The most distinctive residue of this site is a helical glutamate, which holds a negative charge beside a patch of mostly hydrophobic strand residues. It belongs to the ubiquitin-related modifier 1 homolog from Entamoeba, targeted here by an antibody Fv. All structures and binding effects below come from computation, not experiment.

Target: MVVKIELSGGLEYDAKTTHFEIEIGNIKTMRDVIHKIKEIQTGLAPIFTEESVIPGIIVLINDADWELVGMLDSEVHDGDVISLISSIHGG

Starting Fv: VH: EVQLVESGPALVKPTQTLTLTCSFSGFSLSTNGLIVSWIRQPPGKALEWLALILVVDGKDYITYSSSLKTRLTISKDTSKSQVVLTMTNMDPVDTATYYCARISIDIEVLSLAMDLWGRGTLVTVSS VL: QPVLTQPPSASGTPGQRVTISCSGSSSNFGDYTISWYQQVPGTAPKLLIYGDDNRHSGVPDRFSGSKSATSASLAISGLQSEDEADYYCAAHKISSLIGAVFGGGTKLTVL

Predicted complex (target, then binder):
């Protein structure tokens, strides 16, 4: 039972993969997902700020911008797909 | 010269599906980081954003206006240099000039803007 | 997304300075950058200002923008008859796939 992380726009080089999975365990929110991403993929840690992401990073939860569903407080479920996209690296 | 040109029917009947095409010259639709947006303007009224498409690593990321998303579909055809908007179940209140625009990113200022607009195409939905 | 409110009209005489306001909802206006567009009647909008206060290429320096925590302003100094147009602010967030929010527009009349 997993959440899937997909990377685009150059972030895949920072993580050395285009995608990976996080086991859902005690994960309930996007805040929990980000904490786990920072543990698993240390190359991605710099894109996250205390409340959001650095400028130019887009966060989608099942193809919807996370701002529409509560950003860090967004609920996450088994099989959710989280896309992390750099719009400024892909020039 | 970089240009966008809208095309489509000038007149549609209520309940019909509108198909609009934005044709591009002077840049590629496969350009990484490309953003193309559709905007409409009813006669004498304000601009309203409809949809956008972002191209990153050959993949298309699409967002629609929340109030209209059940009626809208956006796609691109790179081989024809076209972005296509489809809007279902047209109503007289949808009468407007429809624009396509490019959204540019300025990485030093960290901002977005619609730096290039088509001339617009008026679509009238008969009552 | 913020709701952007503009005065429906503004006016001035040639040579004057006019400002057009763009008031946003207080909860998240600061997270967005503002752009300004000029629309001469019967034509497409044209970009004037991006990133709150940066002039687009070819825009005269008598056009300027500013932004605070809750509002943005377009200023036109040395007003000219060709400045008579509709002016729109728009809010956008670079870390968002959500499209622009437009203000209601301001009709500027040059007397």
């Amino acid at each position: 039972m997993v959440v899937k992380i997909e990377l685009s726009g150059g972030l895949e080089y920072d993580a050395k993969t285009t995608h990976f999975e996080i086991e859902i365990g005690n994960i309930k929110t996007m805040r929990d997902v980000i904490h786990k991403i920072k543990e698993i993929q240390t190359g991605l840690a710099p894109i996250f700020t205390e409340e959001s992401v650095i400028p130019g990073i887009i966060v989608l939860i099942n193809d919807a911008d996370w701002e529409l569903v509560g950003m860090l407080d967004s609920e996450v479920h088994d099989g959710d797909v989280i896309s992390l996209i750099s719009s400024i690296h892909g020039g | 010269e970089v240009q966008l040109v809208e095309s489509g029917p000038a007149l549609v009947k209520p309940t019909q599906t509108l198909t609009l095409t934005c044709s591009f010259s002077g840049f590629s639709l496969s350009t990484n980081g490309l953003i193309v947006s559709w905007i409409r303007q009813p006669p004498g009224k304000a601009l309203e954003w409809l949809a956008l498409i972002l191209v990153v690593d050959g993949k298309d990321y699409i967002t629609y206006s929340s109030s209209l998303k059940t009626r809208l579909t956006i796609s691109k055809d790179t081989s024809k240099s076209q972005v296509v908007l489809t809007m279902t179940n047209m109503d007289p209140v949808d009468t407007a000039t429809y624009y396509c625009a490019r959204i540019s990113i300025d990485i030093e200022v960290l901002s977005l803007a619609m730096d290039l607009w088509g001339r617009g195409t008026l679509v009238t939905v008969s009552s | 997304q913020p709701v952007l409110t503009q005065p429906p009209s503004a006016s001035g005489t040639p040579g004057q300075r006019v400002t057009i306001s763009c008031s946003g909802s207080s909860s998240n206006f600061g997270d967005y950058t503002i752009s300004w567009y000029q629309q001469v009647p019967g034509t497409a909008p044209k970009l004037l200002i991006y990133g709150d206060d940066n002039r687009h290429s070819g825009v005269p320096d008598r056009f300027s923008g500013s932004k605070s925590a809750t509002s943005a302003s377009l200023a036109i100094s040395g007003l000219q008859s060709e400045d008579e147009a509709d002016y729109y602010c728009a809010a956008h967030k670079i870390s968002s796939l959500i499209g622009a929010v437009f203000g209601g527009g301001t009709k500027l009349t040059v007397l």

Binder residues are labelled HC (heavy chain) or LC (light chain), and unlabelled residues are the target's. Numbering is sequential along each chain. The baseline is the best design so far, beginning with the starting Fv.

## Trial 1: HC I107L, LC Y32T

HC Ile107 in CDR-H3 rests against Ile88, and LC Tyr32 in CDR-L1 hydrogen-bonds to Glu67. With both edited, predicted affinity is far lower, and no reliable complex emerges. Threonine may be too short to reach Glu67, though the leucine could also contribute.

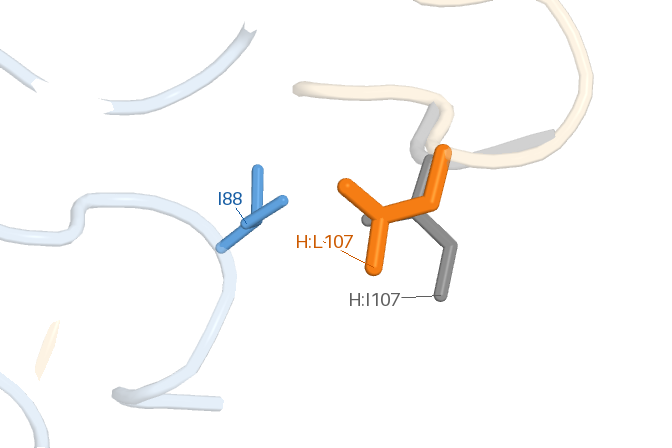
HC I107L beside Ile88, overlaid on the baseline pose, with the old side chain gray, the new one orange and target residues blue. Throughout, dashed lines are the polar contacts of just the one model drawn; the text follows the consensus of the predictions, so the two can differ.

## Trial 2: HC Y61M

HC Tyr61 in CDR-H2 hydrogen-bonds to Ser8 and lies against Leu60 and Ile85. This single edit is predicted to weaken binding greatly, leaving the docking uncertain. Methionine is hydrophobic but has neither ring nor hydroxyl, which suggests this strand surface needs more than a greasy side chain.

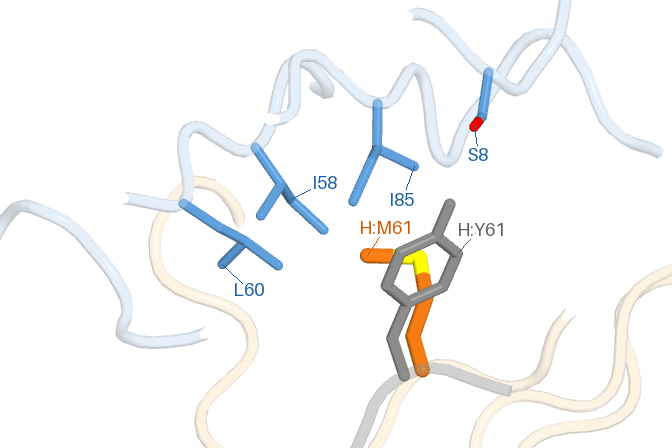
HC Y61M overlaid on the baseline pose, with Ser8, Leu60 and Ile85.

## Trial 3: HC I105F

HC Ile105 in CDR-H3 contacts Ser87. The predicted effect of phenylalanine is negative. The ring meets Ile88 instead, and HC Ile107 loses its contact there, although LC Ser96 gains a hydrogen bond to Glu67. The larger residue probably crowds its neighbor.

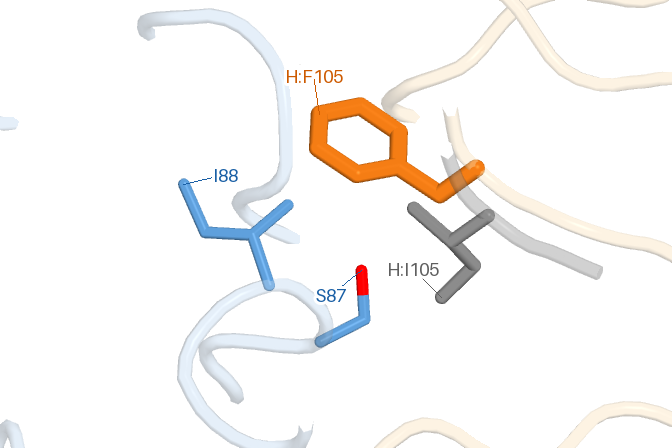
HC I105F with Ser87 and Ile88.

## Trial 4: HC D57G, LC S95I, LC I98S

HC Asp57 in CDR-H2 hydrogen-bonds to the Gly9 backbone, close to the like-charged Glu12. In CDR-L3, LC Ser95 bonds to the backbone of Ile54, Gly56 and Ile57, while LC Ile98 covers Asp65, Glu67 and Leu68. The combination is predicted to diminish binding sharply, and cannot be placed with confidence. Each edit strips a polar group or packing surface, so any could be responsible.

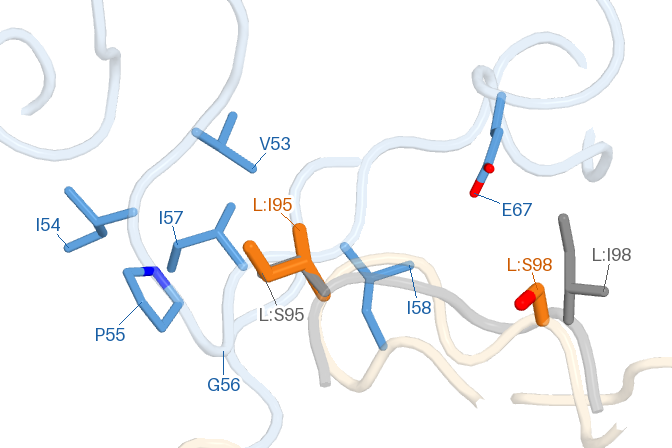
LC S95I and LC I98S overlaid on the baseline pose, with Ile54, Gly56, Ile57 and Glu67.

## Trial 5: HC V56N, LC S95N, LC I98S

HC Val56 in CDR-H2 touches Ser8 and Ile85, LC Ser95 bonds to the target's backbone, and LC Ile98 lies on the Glu67 helix. Predicted affinity is much lower, with no dependable pose. Asparagine can form hydrogen bonds but may not fit where serine does, and the other edits both give up hydrophobic packing.

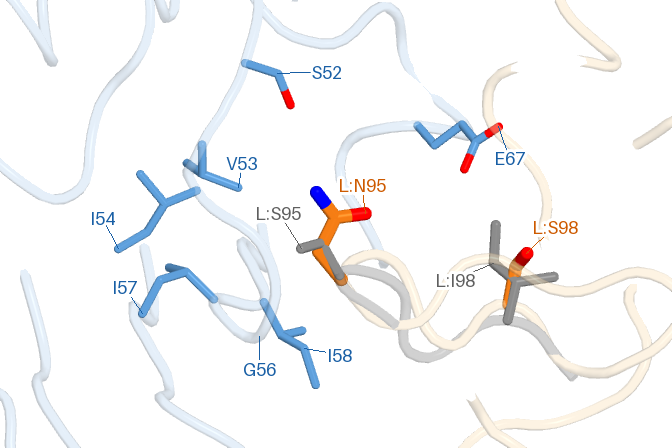
LC S95N and LC I98S overlaid on the baseline pose, with Ile54, Gly56, Ile57 and Glu67.

## Trial 6: HC I35Q, HC I107E, LC I98L

HC Ile35 in CDR-H1 has no lasting target contact, HC Ile107 meets Ile88, and LC Ile98 covers Asp65, Glu67 and Leu68. These edits are predicted to strengthen binding, and all enter the baseline. HC Gln35 stays off the target, while HC Glu107 and LC Leu98 keep their predecessors' partners. The contacts thus do not explain the gain, but show that a charged residue can still pack against Ile88.

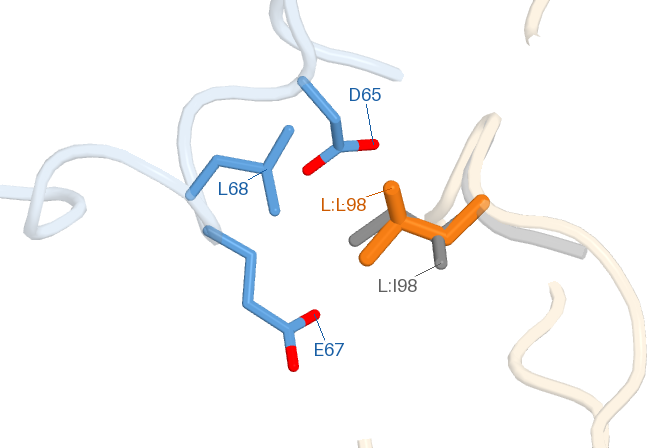
LC I98L with Asp65, Glu67 and Leu68.

## Trial 7: LC Y32H, LC L97P

LC Tyr32 bonds to Glu67, while LC Leu97 in CDR-L3 contacts Leu60 and makes a backbone hydrogen bond to Asp65. The predicted effect is strongly negative, and the binding mode is unresolved. Proline has no backbone NH and may distort the loop, while histidine may fall short of Glu67.

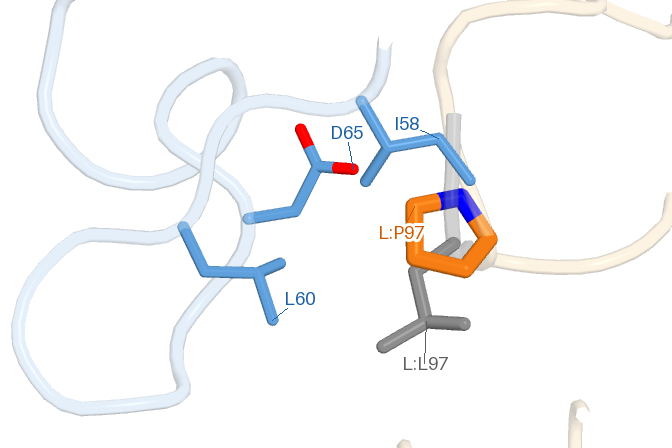
LC L97P with Ile58, Leu60 and Asp65.

## Trial 8: HC L110M, LC S95R

HC Leu110 in CDR-H3 sits on Pro55, and LC Ser95 bonds to the backbone around it. Predicted affinity is lower. HC Met110 reaches both Pro55 and Ile88, and LC Leu97 picks up Ile58. LC Arg95 lies along Val53, Ile54 and Pro55 without the serine's hydrogen bonds, so the added packing probably fails to repay their loss.

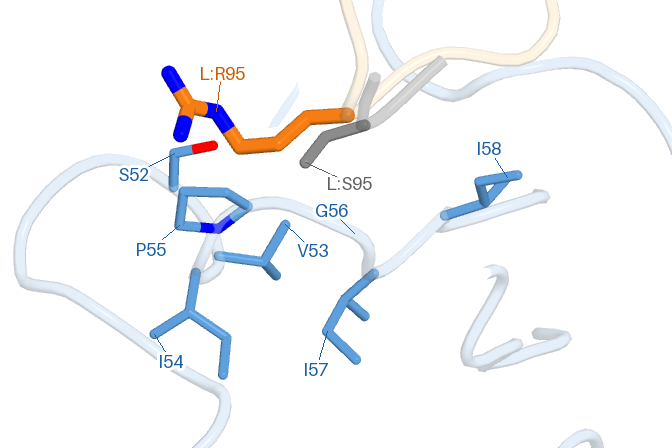
LC S95R with the stretch from Ser52 to Ile58.

## Trial 9: HC L110I, LC Y32W

HC Leu110 contacts Pro55, and LC Tyr32 offers its hydroxyl to Glu67. The pair is predicted to weaken binding considerably. HC Ile110 touches Pro55 and Ile88, and HC Asn32 meets His89, but LC Trp32 holds no stable contact. The lost Glu67 bond is the likelier cause, hinting that an aromatic ring alone is insufficient.

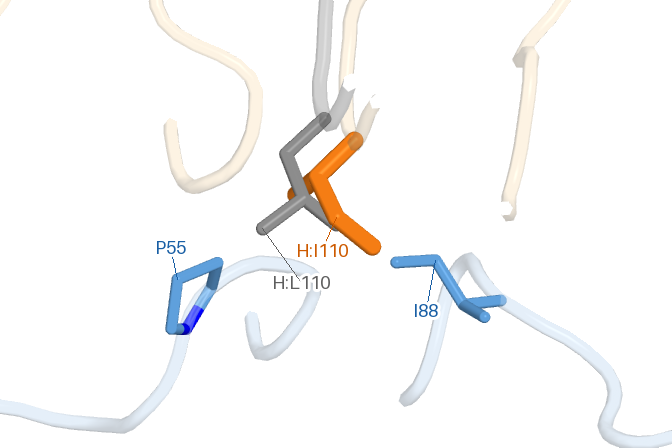
HC L110I with Pro55 and Ile88.

## Trial 10: LC Y32S, LC K93F, LC L97I

LC Tyr32 hydrogen-bonds to Glu67, LC Lys93 in CDR-L3 forms a salt bridge with it, and LC Leu97 engages Leu60 and Asp65. Predicted affinity is far lower, and no trustworthy arrangement appears. A short serine and an uncharged phenylalanine would leave the carboxylate poorly partnered, though the isoleucine may matter too.

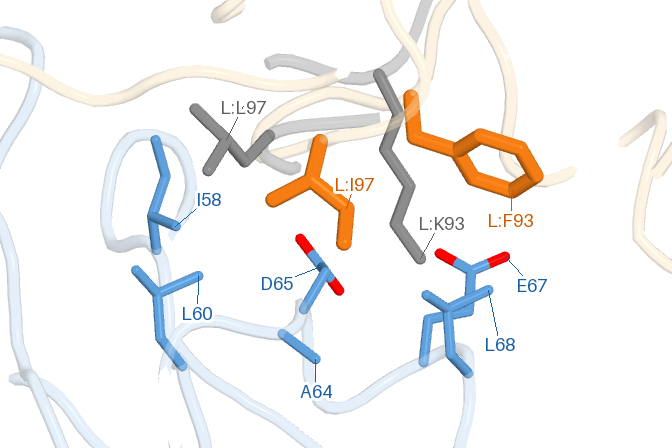
LC L97I and LC K93F overlaid on the baseline pose, with Leu60, Asp65 and Glu67.

## Trial 11: HC G33Y, HC V55Y

Neither HC Gly33 in CDR-H1 nor HC Val55 in CDR-H2 contacts the target consistently. The tyrosines are predicted to boost binding, and both are carried forward. HC Tyr33 settles against Ser87 and His89, HC Tyr55 finds no regular partner, and HC Val56 slips off Ser8. New coverage of the target's C-terminal tail plausibly explains the gain, although neither edit is tried alone.

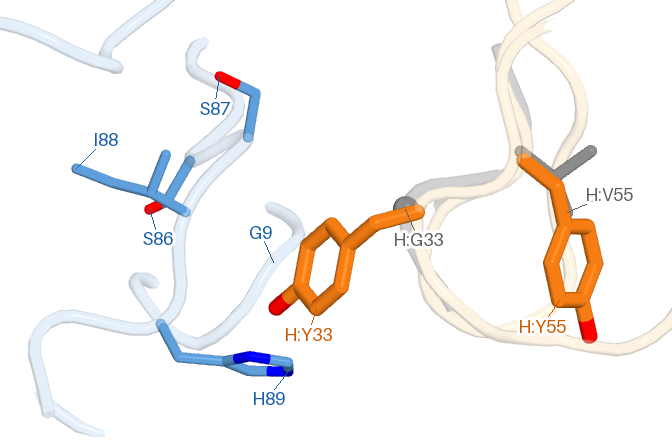
HC G33Y and HC V55Y with Gly9, Ser87 and His89.

## Trial 12: HC L112R

HC Leu112 in CDR-H3 has no persistent contact with the target. The predicted effect is positive, so arginine joins the baseline. It makes no direct contact either, but LC Ser96 gains a hydrogen bond to Asp65. A loop adjustment or long-range attraction to this acidic target could be at work.

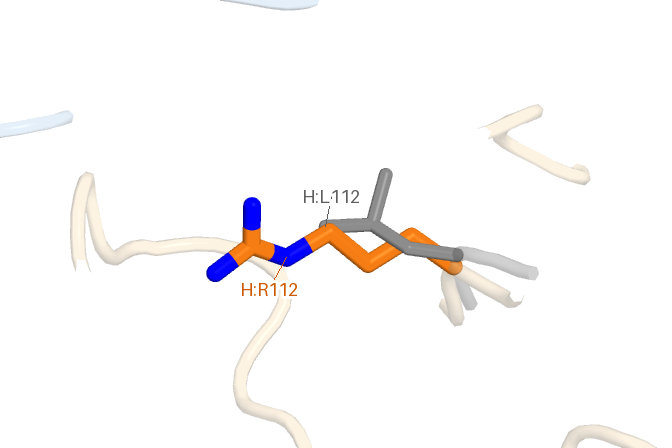
HC L112R, with no target residue near enough to draw.

## Trial 13: HC D57Y, LC N28R, LC I94W

HC Asp57 bonds to the Gly9 backbone, LC Asn28 in CDR-L1 grazes Glu67, and LC Ile94 in CDR-L3 rests on Pro55. Together the edits are predicted to diminish binding severely. HC Tyr57 only leans on Gly9, LC Arg28 brushes Met71, and LC Trp94 spreads over Pro55, Gly56 and Ile88. HC Tyr33 also gains a bond to the Ile88 backbone. Losing the Gly9 bond, or crowding by tryptophan, may outweigh these additions.

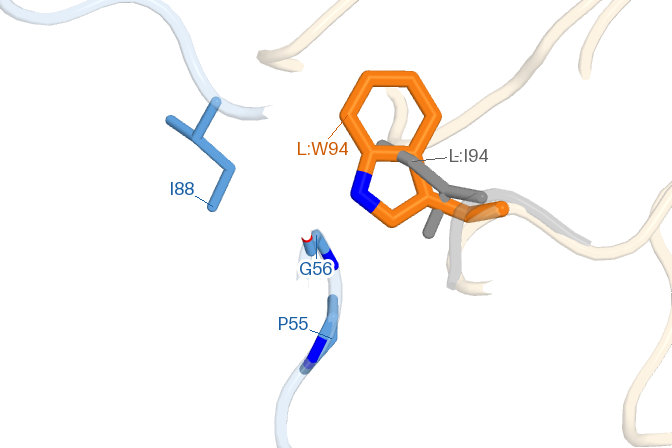
LC I94W with Pro55, Gly56 and Ile88.

## Trial 14: LC H56P

LC His56 in CDR-L2 keeps no contact with the target. Predicted affinity is essentially unchanged, and the baseline stands. The proline also stays clear, which probably explains why it is tolerated.

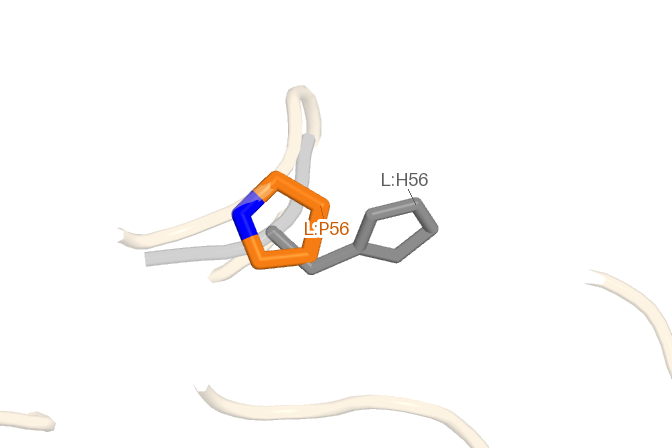
LC H56P, with no target residue within drawing range.

## Trial 15: HC Y33G, LC I94A, LC L98I

HC Tyr33 covers Ser87 and His89, LC Ile94 touches Pro55, and LC Leu98 spans Asp65, Glu67 and Leu68. The set is predicted to weaken binding. HC Gly33 only skims Ser87, and LC Ile98 misses Asp65. LC Ala94 keeps Pro55 and adds a backbone bond to Gly56, but LC Ser95 lets go of Ile54 and Gly56. LC Ser96 swaps Asp65 for Glu67, and LC Leu97 gains Ile58. Both the uncovered tail and the rearranged CDR-L3 may be costly.

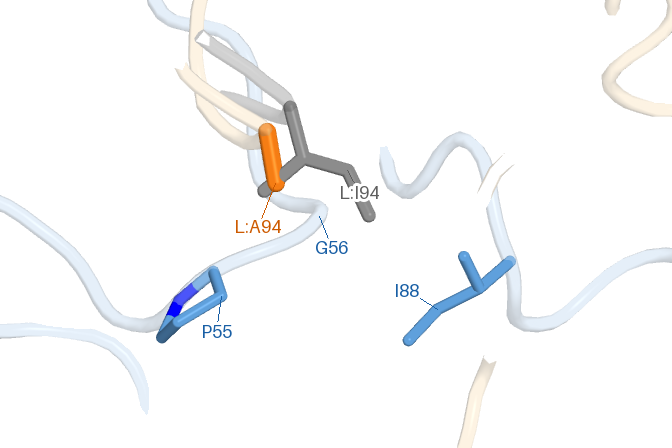
LC I94A with Pro55, Gly56 and Ile88.

## Trial 16: HC I105V

HC Ile105 now contacts both Ser87 and Ile88. The predicted effect is about neutral, and isoleucine stays. Valine only just reaches Ile88, so this packing seems to contribute little: the position tolerates trimming better than phenylalanine's bulk.

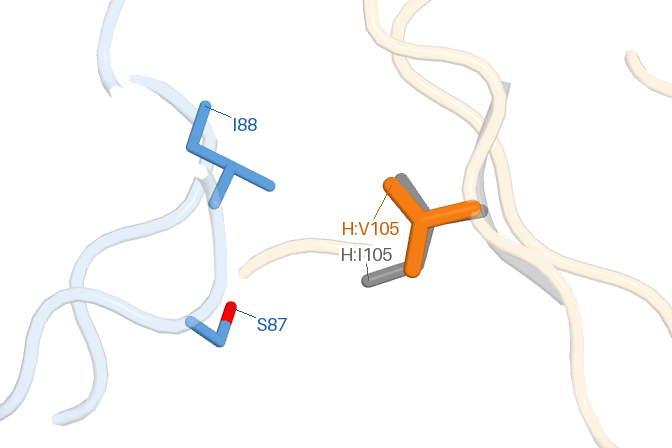
HC I105V with Ser87 and Ile88.

## Trial 17: HC Y61L, LC N28K

HC Tyr61 engages Ser8, Leu60 and Ile85, while LC Asn28 lightly touches Glu67. Predicted affinity is lower. HC Leu61 retains only Ile85, and LC Lys28 finds no steady partner. As with methionine, the missing ring and hydroxyl are the likely reason.

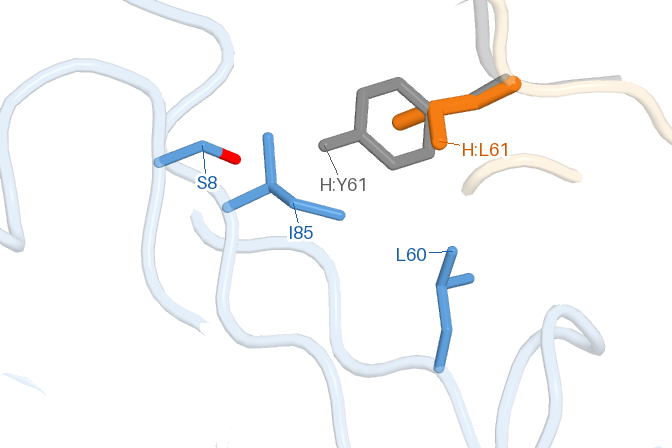
HC Y61L with Ser8, Leu60 and Ile85.

## The final design

The overall best comes from trial 12 and carries HC G33Y, I35Q, V55Y, I107E and L112R, plus LC I98L. Its predicted affinity is far higher than the starting Fv's. In its confidently modelled interface, HC Glu107 also hydrogen-bonds to the side chain and backbone of His89.

Final Fv: VH: EVQLVESGPALVKPTQTLTLTCSFSGFSLSTNYLQVSWIRQPPGKALEWLALILYVDGKDYITYSSSLKTRLTISKDTSKSQVVLTMTNMDPVDTATYYCARISIDEEVLSRAMDLWGRGTLVTVSS VL: QPVLTQPPSASGTPGQRVTISCSGSSSNFGDYTISWYQQVPGTAPKLLIYGDDNRHSGVPDRFSGSKSATSASLAISGLQSEDEADYYCAAHKISSLLGAVFGGGTKLTVL

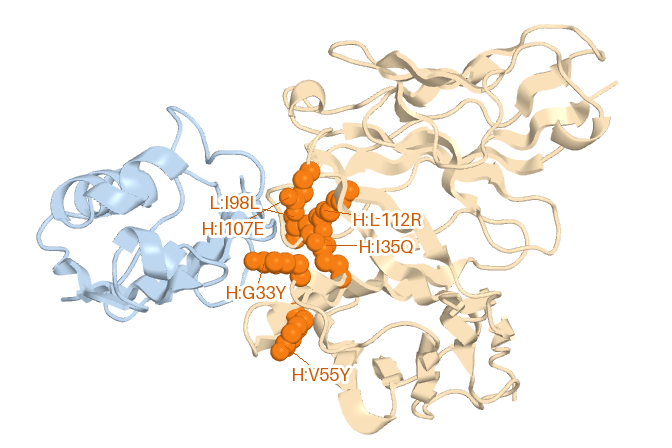
The final complex, with the target pale blue, the binder pale orange and the changed side chains as orange spheres.

## What this target wants

The predictions favor meeting Ser8, Leu60 and Ile85 with HC Tyr61, whose ring packs while its hydroxyl bonds. Around Glu67 they favor a long donor and a positive charge, LC Tyr32 and LC Lys93, with LC Leu97 and LC Leu98 packing nearby. The exposed backbone at Ile54 and Gly56 suits the small hydroxyl of LC Ser95, and Gly9 suits HC Asp57 despite nearby Glu12. Pro55 takes moderate aliphatic side chains at LC 94 and HC 110. The tail from Ser87 to His89 suits HC Tyr33, HC Glu107 and isoleucine or valine at HC 105, with HC Arg112 helping indirectly.

The predictions argue against phenylalanine at HC 105, aliphatic replacements for HC Tyr61, and trading hydrogen bonds for extra bulk. Every variant replacing LC Tyr32, LC Ser95, LC Leu97 or HC Asp57 also has lower predicted affinity, though always alongside other edits, so their individual importance remains an inference.